Target, a winged helix DNA-binding domain-containing protein from unclassified Planctomycetota (possibly one domain of it): MSARAEALDAAAIASLDRTLHEPARLGVVACLYVVDEADFVFLQSQTGITGGNLSSHLKRLAAEGYVQVRKEFEGSKPRTVLALTEAGRSRFESYLAALDGMLAALRPK

Starting design, a 68-residue minibinder: DDDDEDEDERRRRRRRRRRRILRLLRRIAEGLAEEIEEMDDDEVREYLGDIGRPVVAMAKIIERIMSR

Backbone model:
């Protein structure tokens, strides 16, 4: 077996960020990364996650320091705005770099 | 006074970021598909599937954002 097989082994997957290596949470973080900030309705619309499930994932992401929540008002209406923290953005970029590195090891040389 | 120009630059940066991420995710998905075709072991196929599922989910979301 080659370095290719080592790059794809279970240890490599286990080293990926556990919070981000979950399809729903990764989708939420990716969305916030590319749009910078969004309200709850936008996230529901783009991720397709149910409101209850999305709220649960956002609580997890906020508790672990990936996402920050701000309360704002559009006139008299309350608005919840979500954005990545600096740490969340950095961890997402590291997650992508880890994936890219694993696949780069698969390429023939 | 340069607010519009700053916003335009942020918009361009977001678009470049979106394209770069999509290219990366498609490359990952294609690489995994090639490896899966070469395998004859269910354990290895499952292992590669565990990597691919989050990648596909991300790609779908980013494509949706980019379409509007």
């Amino acid at each position: 077996m080659s370095a290719r097989a080592e790059a794809l082994d279970a240890a490599a997957i286990a080293s990926l960020d556990r919070t981000l290596h979950e399809p729903a949470r990764l989708g939420v973080v990716a969305c916030l990364y590319v749009v910078d900030e969004a309200d709850f309705v936008f996230l529901q619309s783009q991720t397709g996650i149910t409101g209850g499930n999305l709220s649960s994932h956002l609580k997890r992401l906020a508790a672990e320091g990936y996402v920050q929540v701000r309360k704002e008002f559009e006139g008299s209406k309350p608005r919840t705005v979500l954005a990545l923290t600096e740490a969340g953005r950095s961890r997402f970029e590291s997650y992508l770099a880890a994936l890219d590195g694993m696949l780069a090891a698969l390429r023939p040389k | 006074d340069d607010d519009d120009e700053d916003e335009d630059e942020r918009r361009r940066r977001r678009r470049r970021r979106r394209r770069r991420i999509l290219r990366l995710l498609r490359r990952i998905a294609e690489g995994l598909a090639e490896e899966i075709e070469e395998m004859d072991d269910d354990e290895v196929r499952e292992y590669l599937g565990d990597i691919g599922r989050p990648v596909v989910a991300m790609a779908k979301i980013i494509e949706r954002i980019m379409s509007r």

The binder lays two helices against a mostly helical site. Nonpolar target residues such as L26, A30, V34, F92, L99 and L103 make up much of it, alongside polar ones such as D36, Q46 and R107. All structures and outcomes here are computed predictions, and real binding may differ. Every substitution is in the binder, and each variant is compared with the running best, initially the starting design.

What happens with R64T and I65W, at the end of the second helix?

Result: The calculation disfavors the pair. In the starting design, R64 hydrogen-bonds to the backbone of target Q46, while I65 rests against target C31, V34, V35 and Q46. The variant cannot be placed reliably, so its contacts are unknown. Threonine may be too short for the bond, or tryptophan too bulky for the space.

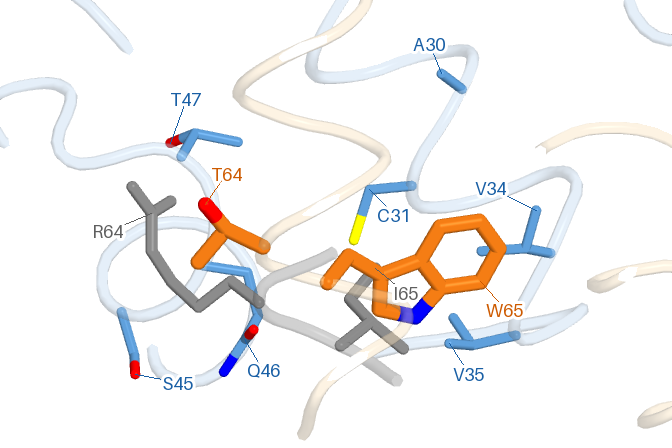
I65W and R64T, laid onto the earlier design's pose near target C31, V34, V35 and Q46, with old side chains gray, new ones orange and target residues blue. Only one of the repeated predictions is pictured each time, with dashes for its possible hydrogen bonds; the discussion ignores those that don't recur across predictions.

How do R14Q and R64A fare together?

Result: This variant is disfavored, and its position on the target is uncertain. Glutamine lacks the charge behind R14's salt bridge to target D36, and alanine has no side-chain donor for the backbone of target Q46. Either loss could be responsible.

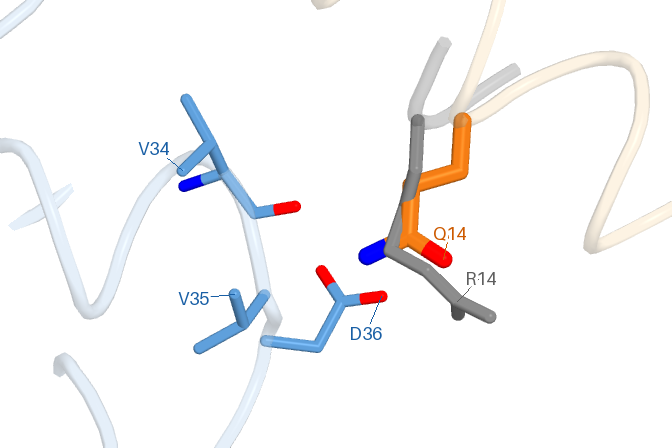
R14Q, laid onto the earlier design's pose beside target V34, V35 and D36.

What about M58F with R64Q?

Result: The calculation strongly disfavors them. M58, midway along the second helix, nestles among target L26, A30, F92 and L96. No dependable pose emerges for the variant. A rigid ring may not fit where flexible methionine does, though the loss of R64 could also contribute.

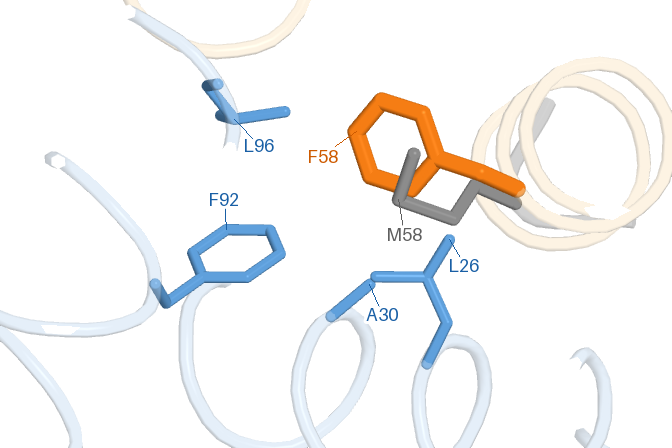
M58F with target L26, A30, F92 and L96.

What comes of combining L24F, Y47L and L48Y?

Result: The calculation has no real preference, so the starting design stays. F24 keeps target L96 and trades D100 for L99, which binder I28 stops touching. L47 gives up tyrosine's contact with target D9 and forms a backbone-to-backbone hydrogen bond with L8. Y48 keeps target L8 and adds L106. These positions may be tolerant, or gains and losses may cancel.

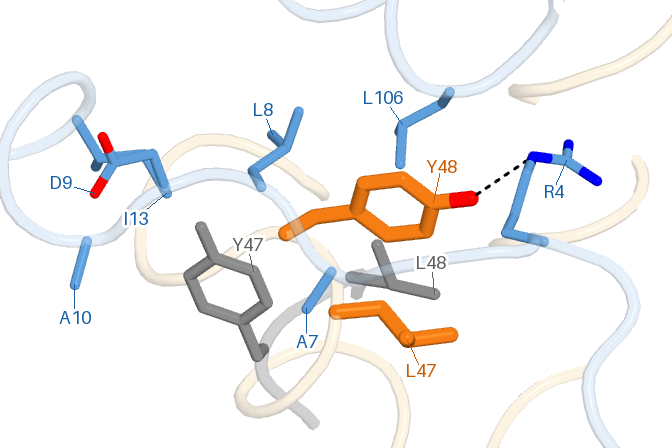
Y47L and L48Y near target L8, D9 and L106.

How does the design respond to I51V, I62L and I65M?

Result: The set is disfavored by the calculation. Beforehand, I51 leans on target M102, I62 grazes target A30 and V34, and I65 sits against target C31, V34, V35 and Q46. The variant has no trustworthy placement. All the replacements are nonpolar, which suggests that side-chain shape matters at one or more of these positions.

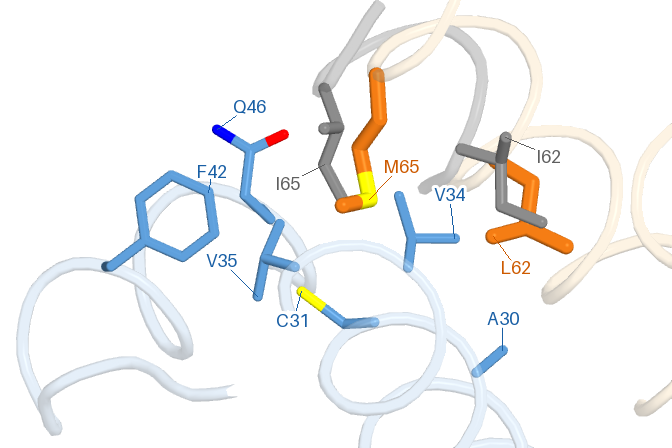
I65M and I62L near target A30, C31, V34, V35 and Q46.

What do I28F and P54V do?

Result: The calculation favors this variant, which becomes the running best. In the first helix, F28 keeps target L99 and L103 and extends to M102. In the second, V54 keeps target H21 and adds P23. The binder shifts, gaining a salt bridge from E34 to target R107, while L24 leaves target D100 and I65 leaves target Q46. The larger ring plausibly covers the nonpolar patch better, and replacing proline may steady the helix, but the effects cannot be separated.

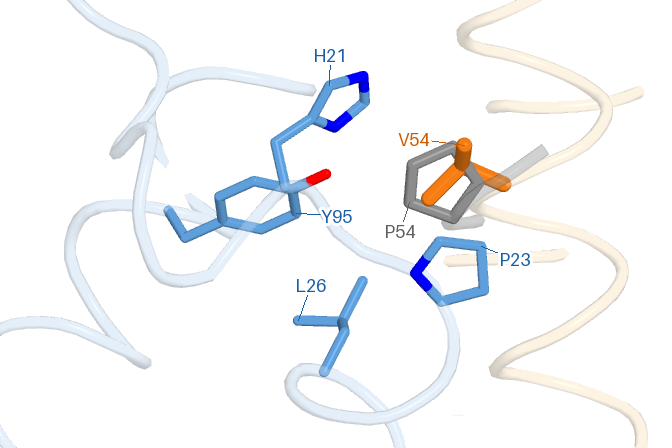
P54V with target H21, P23, L26 and Y95.

What follows from L24I, F28L and I61V?

Result: Together they are disfavored. L28 holds target L99 and L103 but not M102. I24 adds target D100 to L96, and V61 adds target C31 to G27 and T47. A salt bridge forms between binder R20 and target E93, while the one between binder E35 and target R107 breaks. The new contacts apparently do not make up for those lost.

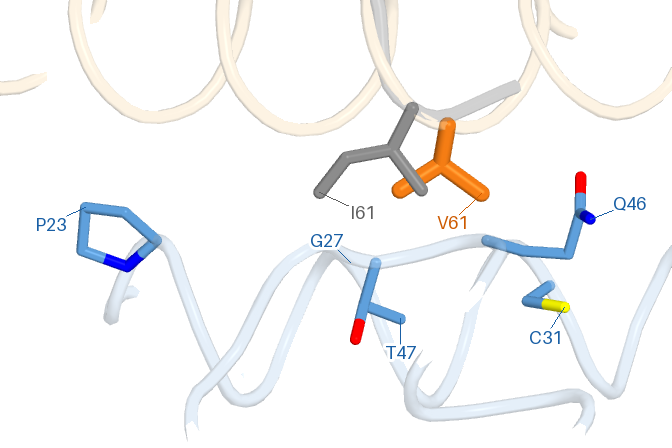
I61V near target P23, G27, C31, Q46 and T47.

How do I51V and R64A compare with the running best?

Result: They are strongly disfavored, and the binder has no well-defined position. In the running best, I51 touches target L16, H21 and M102, and R64 bonds to the backbone of target Q46. Shortening both may weaken the second helix's predicted hold in two places at once.

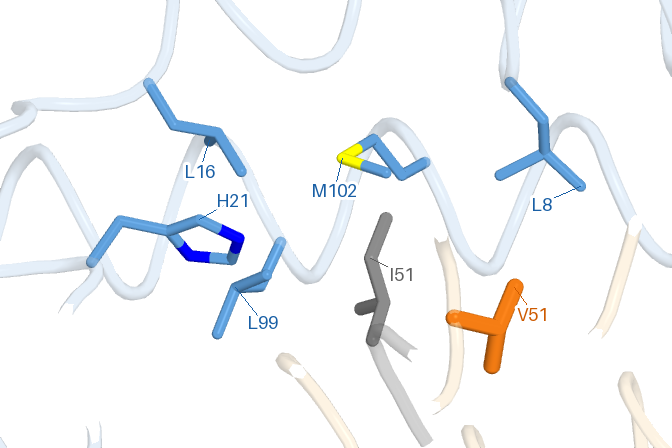
I51V among target L8, L16, H21, L99 and M102.

What is the effect of R17E and M58G?

Result: The calculation strongly disfavors the combination. R17 lies against target V34, bonds to its backbone and pairs with D36. E17, now sharing the charge of D36, only brushes target Y33. G58 gives up methionine's packing against target L26, A30 and F92 and just skims G27. The salt bridges from binder E34 and E35 to target R107 also disappear. Charge mismatch and an emptied pocket are both plausible causes.

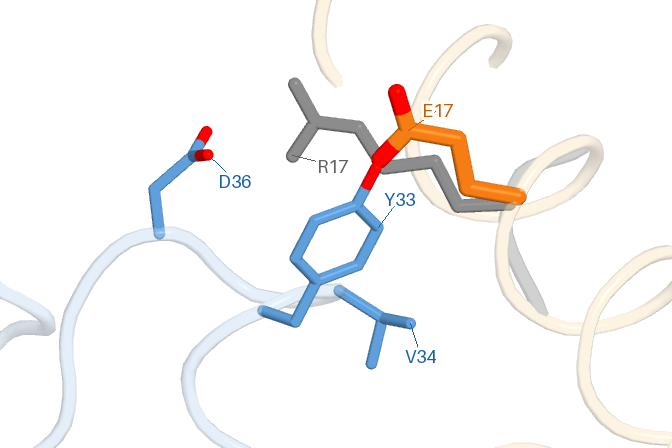
R17E beside target Y33, V34 and D36.

Where do R14Y, L32A and E35L leave the design?

Result: They are neither favored nor disfavored, and are not carried forward. Y14 keeps target V34 and V35 and adds a hydrogen bond to the V35 backbone. Position 32 makes only glancing contact as either leucine or alanine. L35 adds target L103 to L106 and R107 but cannot form glutamate's salt bridge with R107. The extra packing may roughly offset the lost charge pair.

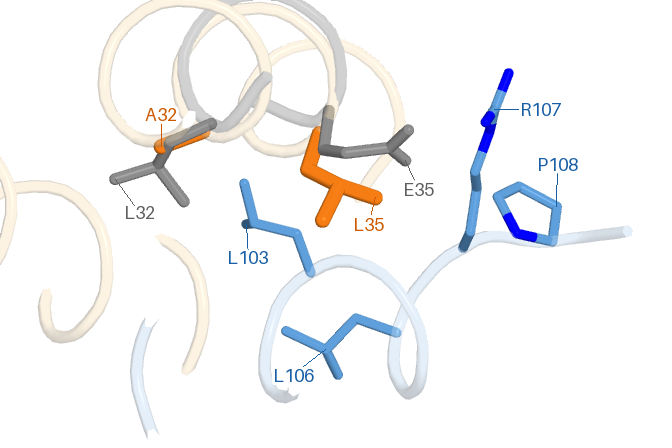
E35L and L32A near target L103, L106, R107 and P108.

What if F28L and I61V are made with L24 left alone?

Result: The variant is disfavored by the calculation. L28 loses target M102 and picks up D100, a poor partner for a nonpolar side chain. V61 moves from target G27 and T47 to C31 and Q46, and binder E35 swaps its salt bridge from target R107 to R4. L24I is therefore not needed for the earlier setback.

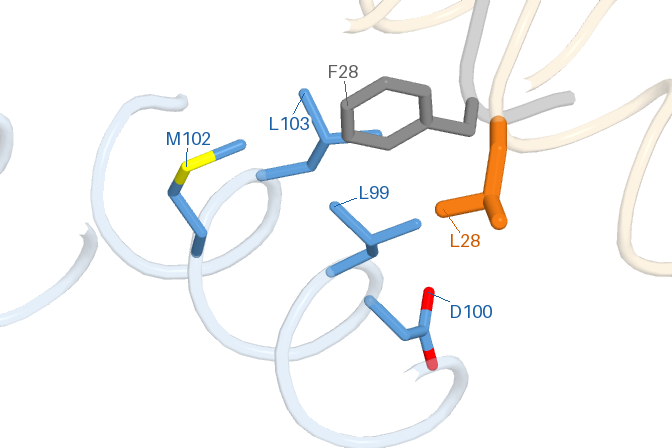
F28L with target L99, D100, M102 and L103.

And F28L paired with R64K?

Result: The calculation disfavors this pairing too. L28 again trades target M102 for D100. K64 stays positive and touches target Q46, but its hydrogen bond moves to the S45 backbone. Binder V54 also loses target H21. F28L recurs in these setbacks, which points to a preference for the ring, although it is never tested alone.

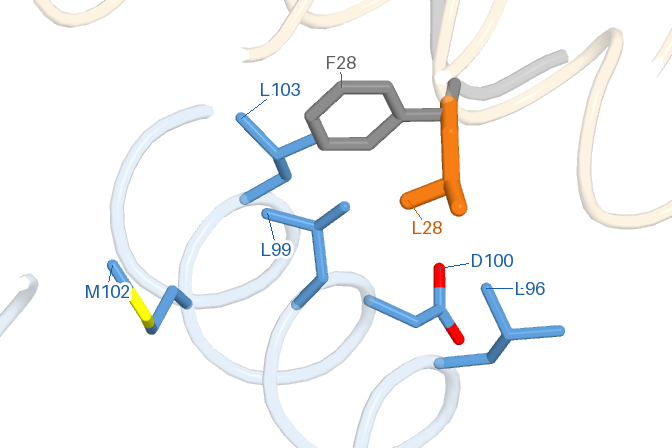
F28L near target L96, L99, D100, M102 and L103.

What do D1S, I61V and M66P bring?

Result: This variant is favored and becomes the running best. Position 1 has no lasting target contact before or after. V61 touches target G27 and T47, as isoleucine does. P66, in the tail, lightly meets target F42 as well as Q46. Nearby, binder R64 settles against target Q46 and I65 against V35. Proline might stiffen the tail, but the contacts single out no cause. Valine at 61 is evidently acceptable here, adding to the suspicion about F28L.

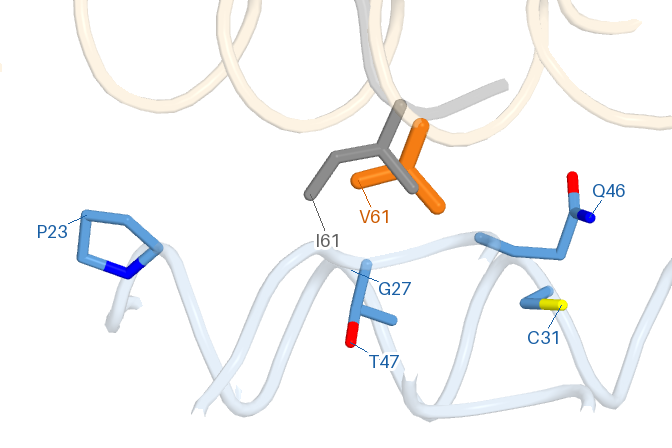
I61V with target P23, G27, C31, Q46 and T47.

How are L32A, M39I and R64A received?

Result: They are strongly disfavored by the calculation. L32 and M39 have only faint target contacts, which dwindle further. R64 bonds to the backbones of target S45 and Q46, whereas A64 scarcely reaches Q46. The salt bridges from binder E34 and E35 to target R107 are lost as well. Since L32A also appears in a neutral variant, R64A is the likeliest cause, though it is not isolated.

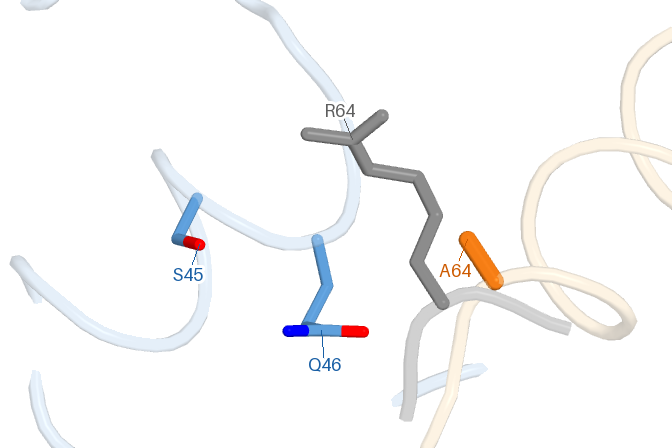
R64A beside target S45 and Q46.

What happens with R17F, L25K and M58V?

Result: The calculation strongly disfavors this set and yields no reliable placement. Phenylalanine cannot reproduce R17's salt bridge with target D36 or its bond to the Y33 backbone, though it removes a like charge near target R89. Lysine puts charge where L25 grazes target L96 and L99. Valine is probably too short to replace M58 against target L26, A30 and F92. Any of these could matter.

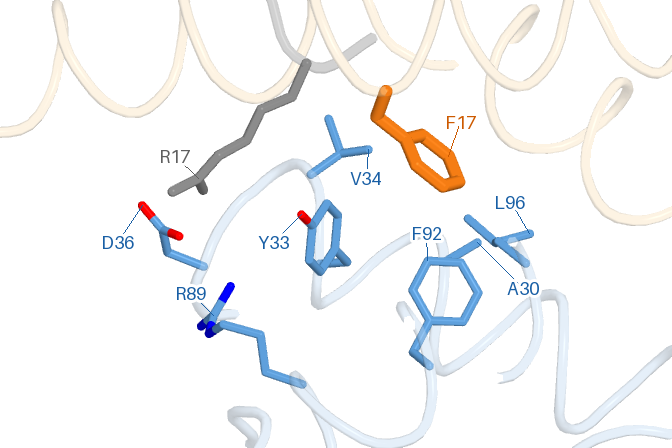
R17F near target Y33, V34, D36 and R89.

What about R14I, I21L and R27K, all in the first helix?

Result: The calculation favors them, and they are carried forward. I14 adds target V34 to V35, a suitably nonpolar pairing. L21 keeps target F92 and exchanges Y33 for L96. K27 has no persistent contact, where arginine brushes target D100 and L103. Elsewhere, binder V61, I62 and P66 gain packing on target Q46, V34 and F42 respectively, while V55 loses target L99 and R64 loses its packing on Q46. Better nonpolar fit is a reasonable explanation, with the credit unassigned.

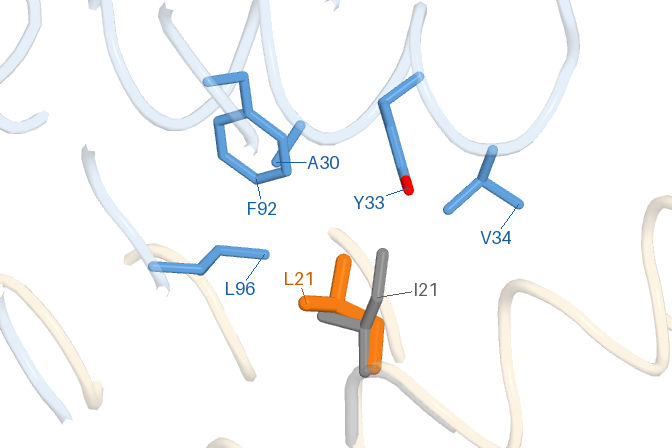
I21L among target A30, Y33, V34, F92 and L96.

This last variant is the overall best. It carries D1S, R14I, I21L, R27K, I28F, P54V, I61V and M66P, has a confidently predicted interface, and is strongly favored over the start.

Final design: SDDDEDEDERRRRIRRRRRRLLRLLRKFAEGLAEEIEEMDDDEVREYLGDIGRVVVAMAKVIERIPSR

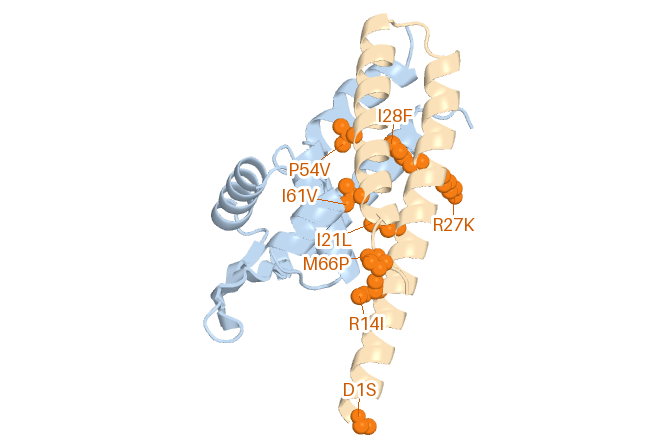
The final complex, with the target pale blue, the binder pale orange and side chains that differ from the start as orange spheres.

What does this target want from a binder?

The predictions favor a nonpolar face with closely matched shapes, though every lesson comes from grouped substitutions. On the first helix, that means a ring at 28 against target L99 and L103, with leucine at 21 against target F92 and L96 and isoleucine at 14 against target V34 and V35. Along the second helix and tail, it means isoleucine at 51 by target M102, valine at 54 by target H21 and P23, methionine at 58 among target L26, A30 and F92, and isoleucine at 65 by target C31, V34 and V35. Valine at 61 and proline at 66 fit alongside them.

Around that face, the predictions favor arginine at 17 for target D36 and arginine at 64 for the backbone of target Q46. Binder E34 also pairs with target R107, and E35 and E38 with target R4. Positions 24, 35, 47 and 48 appear more forgiving. The changes to avoid are those seen only in disfavored variants, chiefly replacing R17, M58, R64 or I65, shortening I51, and trading F28 for leucine.